Engineer: The target is bacterial ribose 5-phosphate isomerase B, and the site spans a strand, neighbouring helices and their connecting loops.

Target sequence: MIIALGADHGGFELKEIIKKHLLENNYEIKDYGTDSAQSVDYPVYGFYVGEAIIKQEADLGIVVCGTGLGISIAANKVRGIRAAVCTNGYMARMAREHNNANILALGARVVGEGLALEIVDAFLQASFGGERHARRINLISEYEK

The starting design, an 87-residue minibinder: QSKYYYPGNKEIDEELLEEALKALKEKGFKDLLEKKKEGYSKDELSVIAALQTRKVLEEEFNETDISVQFQVFLHYLKEAKKWLESQ

Co-folded model of the target and the binder:
């Protein structure tokens, strides 16, 4: 499973912690940056993570900024992306199981490191609940048109 | 240290990068400046630069790999910021 990562400067340190965690758990990573806590000019990191998923260069994505909101809004502009901001593992599991979210968004000023790793694990270990939720996902896709 | 990396980052074709940047500068810098004068924010200019990068790479270089496009975009944006500051 290939995981695309992205963060602005506010999410950089948490993104690196998540990357280390995922590598230790044998995930393959495509890291679209940012590459330092001091780089502030790349608001498109959510876009590139989203594009990587749509082009099938990655399976799922994790994006981080200060609150999770800005980068998730940017990612959701990519047609076919369903980015979910999560503050706990239950939200992350439901985002996958019920909403087939393909991007997890985290706020580095909202969740601590330990909680963030629990949220990441819940997101990645869950799977989409299939036909019982397909109607809801189809309606979301219709709004993108 | 591990800051960020594109898988295969050190394998990006340097000739592709140089030729792509040349094309991007020729075709894109003036548009970025015009948009800046029209009041576009730094974030909006970054999106425009990303779209310019995708267009040039796909249309002129037949390069559709998102990771390659991202690497070229980072270099292009850095060059664009320097150039805009000098205008």
């Amino acid at each position: 499973m290939i995981i695309a990562l992205g963060a602005d400067h506010g999410g950089f340190e948490l993104k690196e912690i998540i990357k280390k965690h995922l590598l230790e758990n044998n995930y393959e990573i495509k890291d679209y940056g940012t590459d330092s806590a001091q780089s502030v000019d790349y608001p498109v990191y959510g876009f590139y993570v989203g594009e990587a998923i749509i082009k099938q260069e990655a399976d799922l994505g994790i994006v981080v900024c200060g609150t999770g909101l800005g980068i998730s809004i940017a990612a959701n502009k990519v047609r076919g992306i369903r980015a979910a901001v999560c503050t706990n593992g239950y939200m992350a599991r439901m985002a996958r199981e019920h909403n087939n979210a393909n991007i997890l968004a985290l706020g580095a000023r909202v969740v601590g490191e330990g909680l963030a790793l629990e949220i990441v694990d819940a997101f990645l270990q869950a799977s989409f609940g299939g036909e019982r939720h397909a109607r809801r996902i189809n309606l979301i896709s219709e709004y993108e048109k | 240290q591990s800051k960020y990396y594109y898988p295969g980052n050190k394998e990006i074709d340097e000739e592709l990068l140089e030729e792509a940047l040349k094309a991007l500068k020729e075709k894109g810098f003036k548009d970025l400046l015009e948009k800046k004068k029209e009041g576009y924010s730094k974030d909006e200019l970054s999106v425009i630069a990303a779209l310019q990068t995708r267009k040039v790479l796909e249309e002129e270089f037949n390069e559709t790999d998102i990771s390659v496009q991202f690497q070229v975009f980072l270099h292009y944006l850095k060059e664009a910021k320097k150039w805009l500051e000098s205008q």

Analyst: Every structure here, and every gain, loss or tie in binding, is a computed estimate rather than a measurement. At the start, the binder's strand forms a backbone hydrogen bond with target D31, while its second and third helices lie against target residues including V44, Y48 and E51.

Engineer: Give a verdict on H75E: tighter, looser, or the same binding?

Analyst: About the same, by prediction. Neither histidine nor glutamate at this position on the binder's third helix keeps a steady contact with the target. The starting design remains the running best.

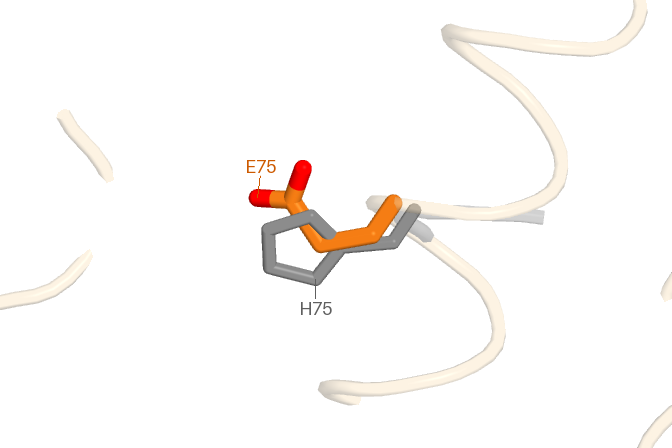
Binder replacement H75E, with the old side chain gray and the new one orange; target residues, blue in close-ups, are too distant to appear here. Each close-up shows one of several predicted models, with close polar atoms joined by dashes; the text goes by what most predictions agree on, which may be fewer bonds.

Engineer: What would you expect A50L to do to the strength of binding?

Analyst: The prediction is that it weakens it. A50, on the binder's second helix, rests against target Y48, and with leucine no reliable bound arrangement emerges. Its branched shape may fit poorly beside that ring. Alanine stays.

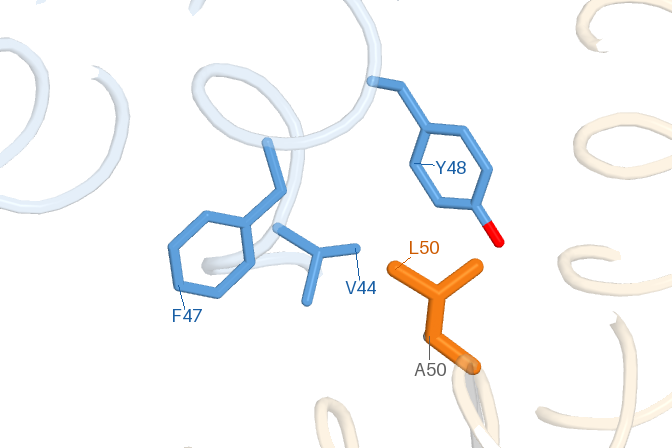
A50L, overlaid on the earlier pose beside target V44, F47 and Y48.

Engineer: Predict the consequence of P7A+Q69H for target engagement.

Analyst: Much stronger predicted engagement, making this the running best. Binder P7, in the loop after the strand, only grazes target D31, whereas A7 forms a backbone hydrogen bond with it and packs against target Y32. Binder Y4 also gains a hydrogen bond to D31. Alanine has the backbone NH that proline lacks, which plausibly extends the strand pairing. Binder position 69, on the third helix, hardly reaches target Y48 either way, though the trial does not separate the replacements.

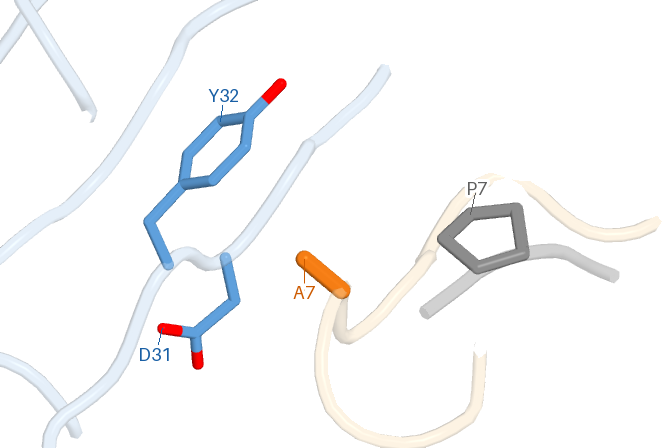
P7A beside target D31 and Y32, with the old binder overlaid on the new pose.

Engineer: Is the K3I+I66N variant a stronger binder?

Analyst: No, it is predicted to be far weaker, with no dependable placement. In the running best, binder K3, just before the strand, touches target E28 and pairs with the backbone of target I29. Binder I66, on the third helix, nestles among target Y32, E51, A52, K55 and E57. Polar asparagine may suit that niche badly, but K3I could share the blame.

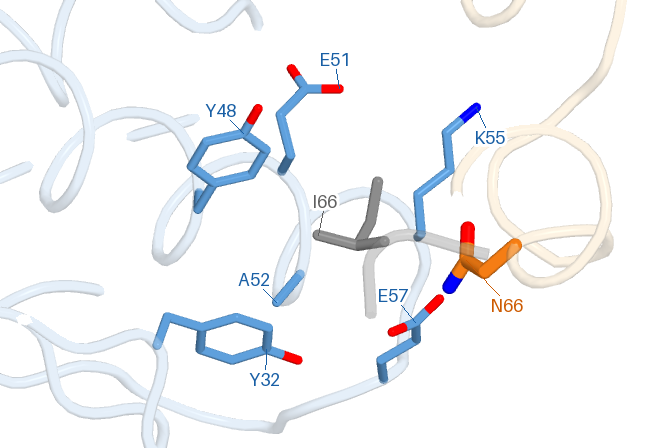
I66N, overlaid on the earlier pose among target Y32, E51, A52, K55 and E57.

Engineer: Your verdict on A7L: tighter, looser, or the same?

Analyst: Looser in the model. Leucine loses alanine's backbone bond to target D31 and its packing against Y32, and merely brushes target K30 and D31. The larger side chain seems to keep the two backbones from meeting, so A7 stays.

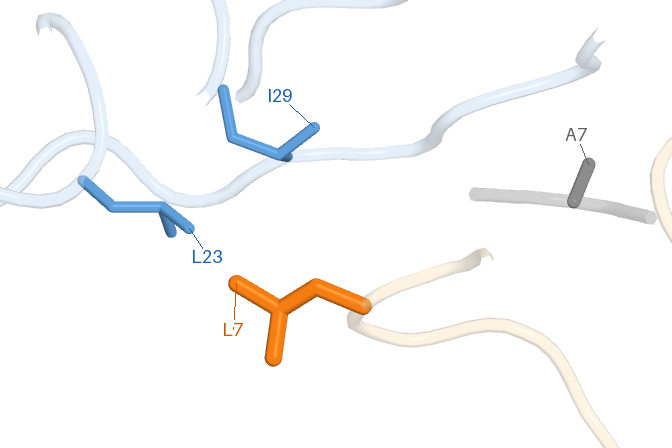
A7L with target L23 and I29, the old binder overlaid on the new pose.

Engineer: What, if anything, should R54A+F73S do to binding strength?

Analyst: It is expected to weaken it greatly, and the binder finds no convincing position. R54, on the binder's second helix, forms a salt bridge with target E51, and F73, on its third, covers target V44 and Y48. The pair removes a charge and a hydrophobic ring together, so their separate costs are unknown.

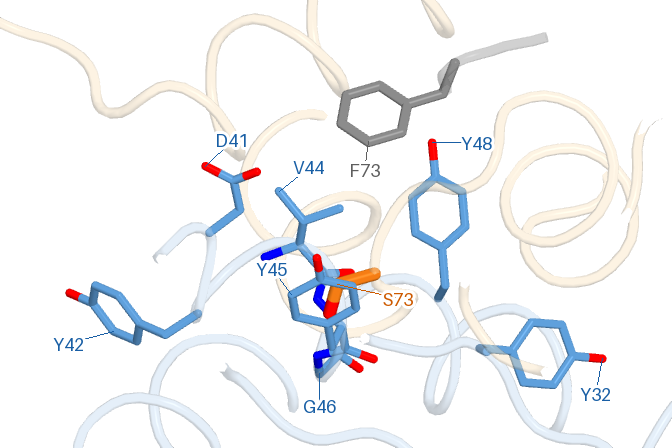
F73S, overlaid on the earlier pose near target V44, Y45 and Y48.

Engineer: Predict how K3P+A7I+I66L affects engagement.

Analyst: Predicted engagement is much weaker, with no trustworthy complex. Binder K3 and A7 make backbone bonds to target I29 and D31, at either end of the paired strand. Proline could distort one end and bulky isoleucine crowd the other, while leucine may reshape the contact around target A52. Any of these might be responsible.

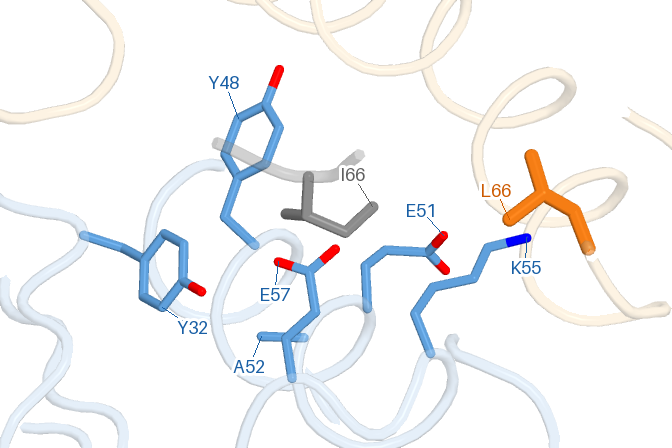
I66L, overlaid on the earlier pose among target Y32, A52, K55 and E57.

Engineer: Does L51Y+T64Q+I66K make a stronger binder?

Analyst: No, a far weaker one by prediction, and its placement is uncertain. Binder L51, on the second helix, leans on target F47, while binder loop residue T64 only skims target K55 and E57. Putting a charge where binder I66 packs against target A52 is a plausible cause, though not an isolated one. The running best still carries only P7A+Q69H.

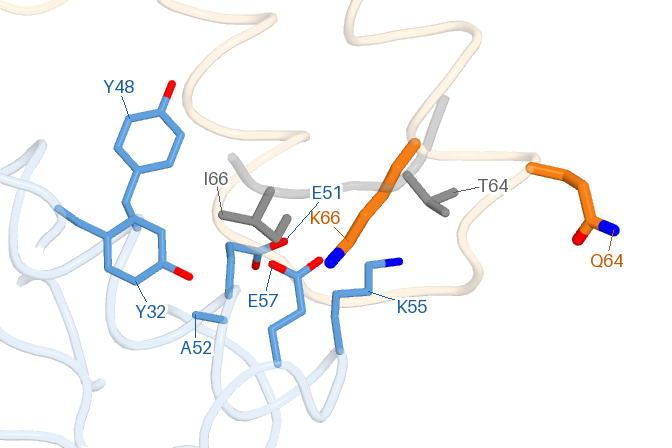
I66K and T64Q, overlaid on the earlier pose near target A52, K55 and E57.

Engineer: Tighter, looser, or the same with Y4F?

Analyst: Much looser, as computed. Y4, on the binder's strand, lies against target K19, L23, I29 and D31 and hydrogen-bonds to D31. Phenylalanine keeps only the L23 and I29 contacts. Since the replacement removes just a hydroxyl, that group appears to be an important polar anchor.

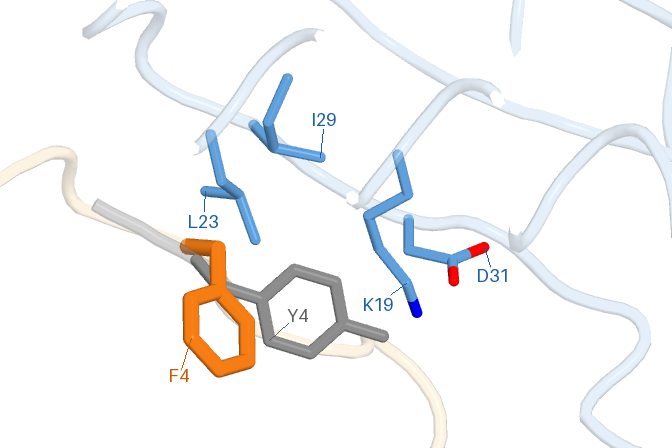
Y4F beside target K19, L23, I29 and D31.

Engineer: What would you expect from E19K+A50F?

Analyst: I would expect stronger binding, and both replacements enter the running best. Where binder A50 reaches only target Y48, F50 spreads across V44, F47 and Y48. The gain comes despite losing binder L51's contact with target F47 and binder E58's salt bridge to target K55. Binder position 19, on the first helix, has no lasting contact either way, so F50 is the likelier contributor. Given leucine's result, a flat ring may matter more than bulk on this aromatic patch.

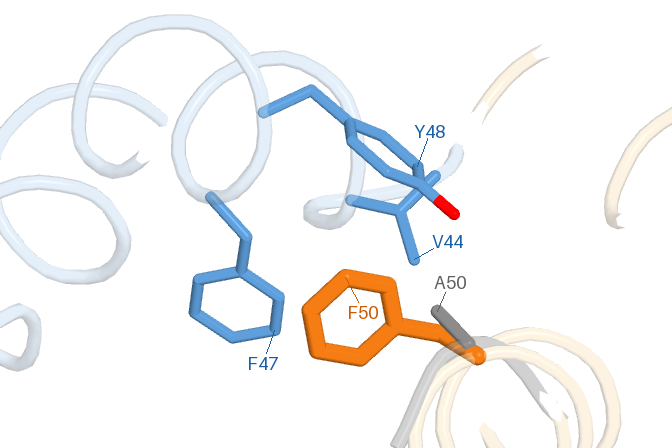
A50F beside target V44, F47 and Y48.

Engineer: Predict the consequence of Y4M+I66N for engagement.

Analyst: Much weaker engagement is predicted, without a credible pose. Methionine cannot reproduce binder Y4's hydrogen bond to target D31, and asparagine offers less nonpolar surface than binder I66 to target Y32, Y48 and A52. Two separate parts of the interface change at once, and neither replacement is kept.

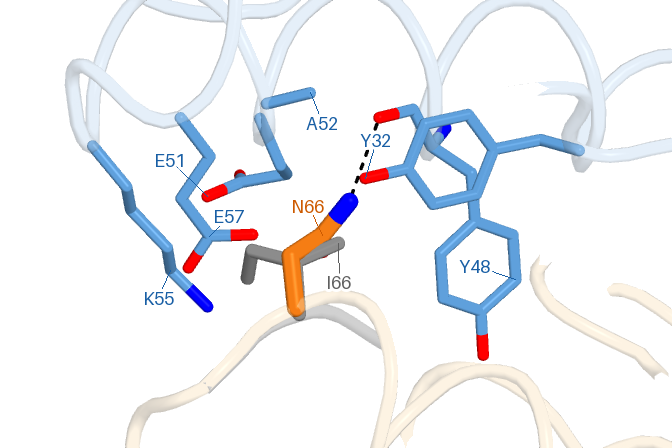
I66N among target Y32, Y48, E51, A52, K55 and E57.

Engineer: Is the K10A+I48V+Q71R variant a stronger binder?

Analyst: Yes, it is predicted to be stronger, and it becomes the running best. These binder positions lie in a loop, the second helix and the third helix, and none holds a target contact before or after. Elsewhere, binder S67 gains a backbone hydrogen bond to target E57, and binder K81 bonds to the backbone of target S39. The effect may be indirect, but the contacts do not explain how it arises.

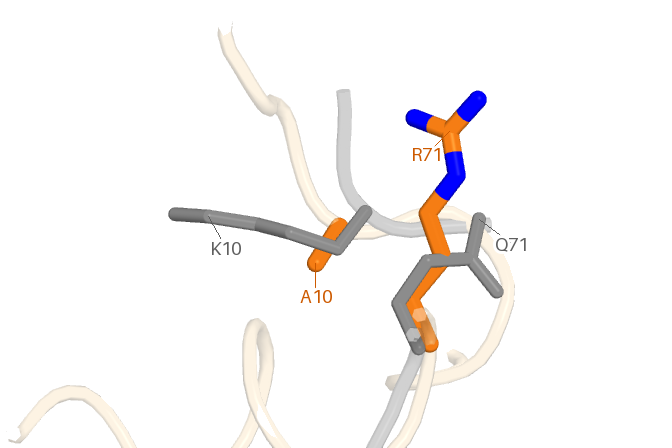
K10A and Q71R, with no target residue near enough to draw.

Engineer: Give a verdict on A7T+F70W.

Analyst: Much looser, by prediction, with no settled placement. Binder A7 pairs with the backbone of target D31 and touches Y32, while F70, on the binder's third helix, lies against target Y32 and Y48. Both replacements add bulk beside the same target ring, so crowding is plausible, but either could account for the loss. Neither is carried forward.

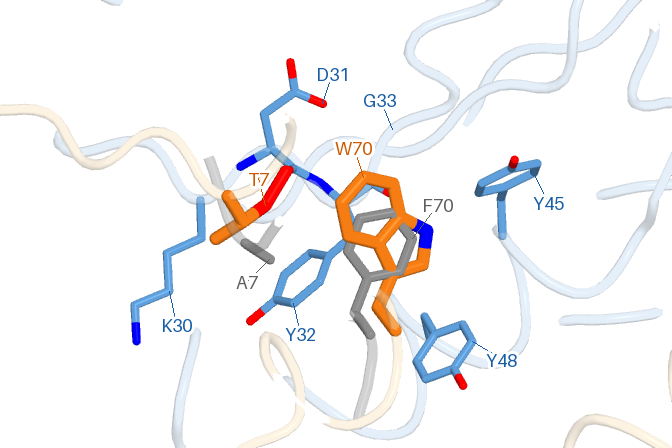
F70W and A7T beside target D31, Y32, Y45 and Y48.

Engineer: What would you expect Y6Q to do to binding strength?

Analyst: I would expect a large drop. Y6, on the binder's strand, packs against target D31 and D35 and hydrogen-bonds to D35. Glutamine retains only the D31 contact, and binder K81 loses its bond to target S39. New hydrogen bonds from binder Y4 to target K19 and binder S67 to target Y32 do not compensate. Although polar, glutamine probably lacks the reach and rigid surface needed to engage this target loop.

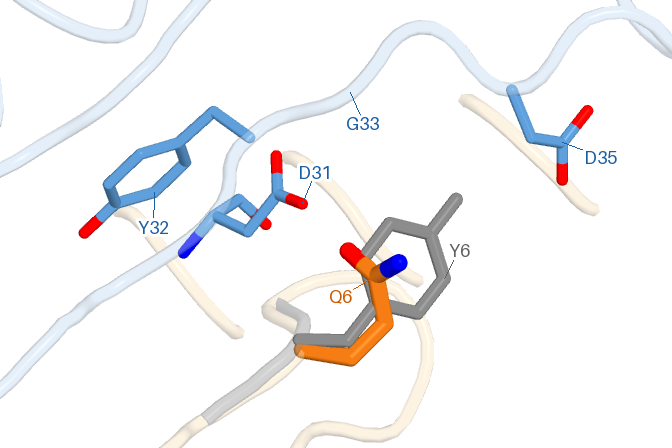
Y6Q beside target D31, Y32, G33 and D35.

Engineer: Predict the effect of K3Q+F73M on engagement.

Analyst: Weaker predicted engagement, so the running best stands. Glutamine at binder position 3 keeps the backbone pairing with target I29, trading lysine's hydrogen bond to target N26 for one to the backbone of target L23. Binder F73 covers target V44 and Y48, but methionine reaches only Y48. Binder Y4 also slips off target L23, and binder S67 loses its bond to target E57. A flexible chain may cover this surface less well than a ring, though K3Q could contribute too.

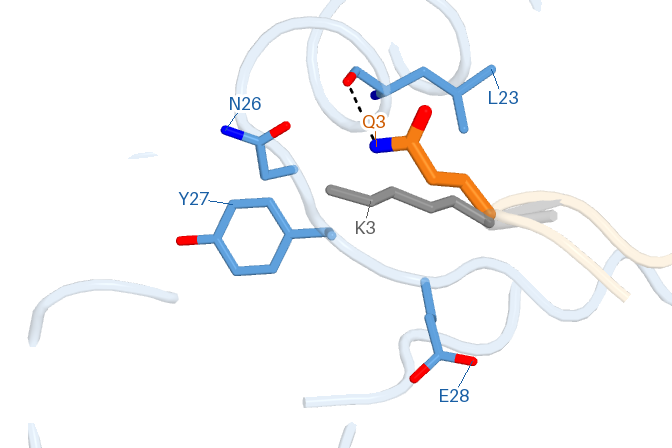
K3Q beside target L23, N26, Y27 and E28.

Engineer: Is the D43Y variant a stronger binder?

Analyst: Yes, it is modelled as stronger and becomes the running best. D43, on the binder's second helix, hydrogen-bonds to target S39 and sits against target D41. Tyrosine gives up that bond and packs against both residues. It probably helps to replace a negative charge beside an aspartate with a broad, neutral ring. Binder K42 and S46 also settle onto target S39 and V40, while binder Y6 switches its hydrogen bond from target D35 to Q38.

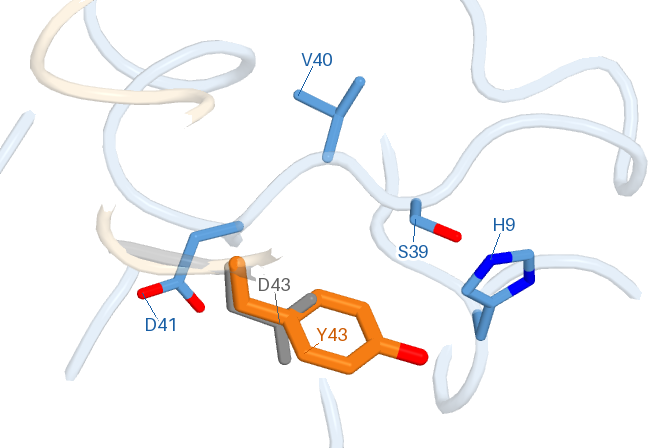
D43Y beside target H9, S39, V40 and D41.

Engineer: Your verdict on Y4N+F50R: tighter, looser, or the same?

Analyst: Far looser, as computed. Asparagine at binder position 4 keeps only target L23, losing tyrosine's contacts with K19, I29 and D31. Binder R50 still touches target V44, F47 and Y48 and even adds a salt bridge to E51, but contacts with target Q38 and S39 disappear elsewhere. The Y4F trial suggests that losing the tyrosine could be enough, so arginine's own effect is unresolved. The added salt bridge does not rescue the pair.

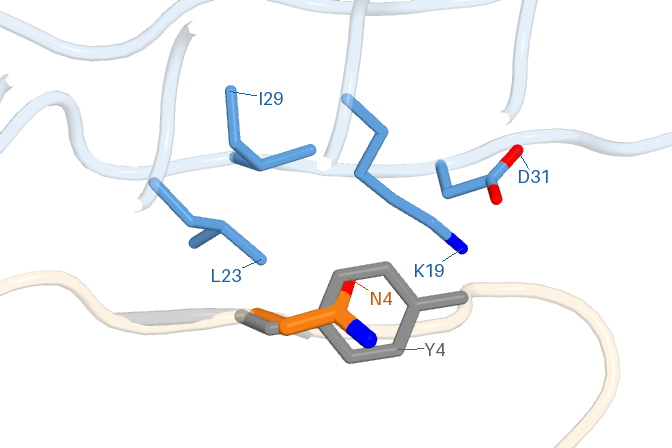
Y4N beside target K19, L23, I29 and D31.

Engineer: What, if anything, should F73Y+K81R do to binding?

Analyst: It is expected to weaken it, and neither replacement is kept. Binder F73 now spans target V40, V44 and Y48, whereas tyrosine misses V40. Further along the third helix, binder K81 just brushes target S39, and arginine holds no contact. Binder Y6, K42 and S46 also lose their links to target Q38, S39 and V40. The extra hydroxyl may fit poorly near the valines and loosen the grip on that loop, though it is not tested alone.

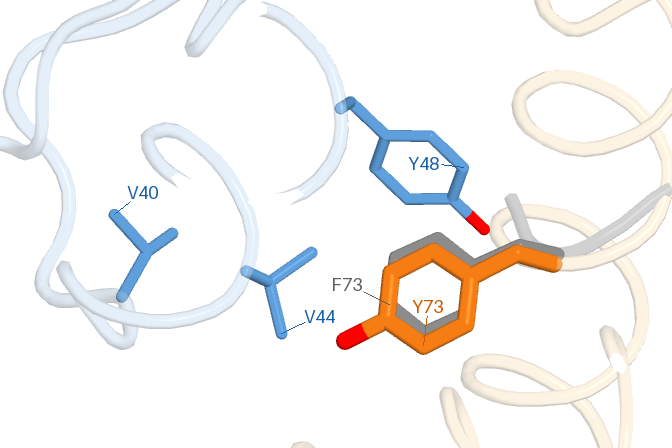
F73Y beside target V40, V44 and Y48.

Engineer: Predict the consequence of Y43N+S67R for target engagement.

Analyst: Much weaker predicted engagement, with no reliable complex. Binder Y43 lies across target S39 and D41, and S67, on the binder's third helix, bonds through its backbone to target E57. Asparagine removes the ring, while arginine may be too large for that close approach despite its complementary charge. The trial cannot tell these possibilities apart.

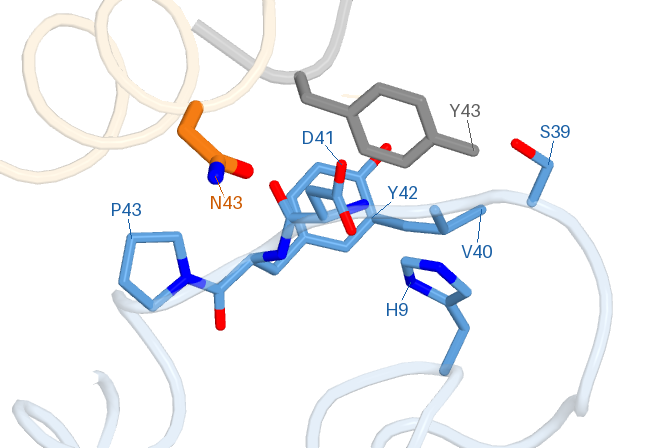
Y43N beside target S39, V40, D41 and P43.

Engineer: Which design comes out best overall?

Analyst: The running best from the D43Y trial, carrying P7A+K10A+E19K+D43Y+I48V+A50F+Q69H+Q71R. It is predicted to bind far better than the start, and its interface is modelled with confidence.

Final sequence: QSKYYYAGNAEIDEELLEKALKALKEKGFKDLLEKKKEGYSKYELSVVAFLQTRKVLEEEFNETDISVHFRVFLHYLKEAKKWLESQ

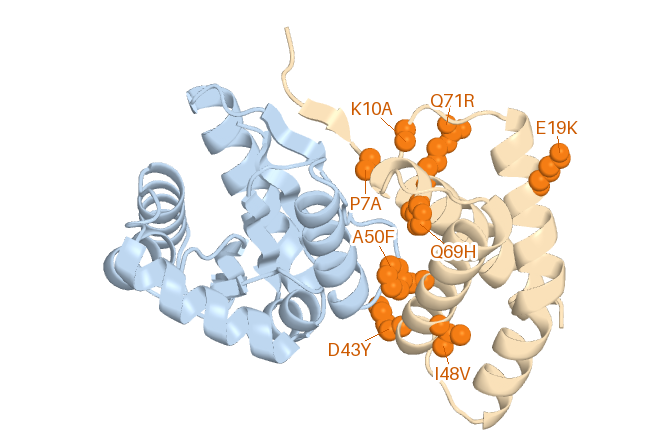
The whole final complex, with the target pale blue, the binder pale orange and the side chains that differ from the start as orange spheres.

Engineer: What does this target want from a binder?

Analyst: The predictions favor a strand that pairs with the backbone of target I29 and D31 through binder positions 3, 5 and 7, with a small residue bearing a backbone NH at 7. They favor tyrosine at binder positions 4 and 6, offering a ring for packing and a hydroxyl for target D31 and the nearby loop.

On the binder's helices, they favor phenylalanine at 50, 70 and 73 around target Y48, a neutral aromatic at 43 against target S39 and D41, isoleucine at 66 beside target A52, and arginine at 54 opposite target E51. Of these helical preferences, only Y43 is isolated by a single replacement; the others rest on combined trials.

They argue against proline or bulk at binder position 7, leucine at 50, and giving up either the Y4 hydroxyl or the Y6 ring. Every variant that alters binder I66, F70 or F73 is also predicted to bind more weakly, so even conservative replacements there deserve caution.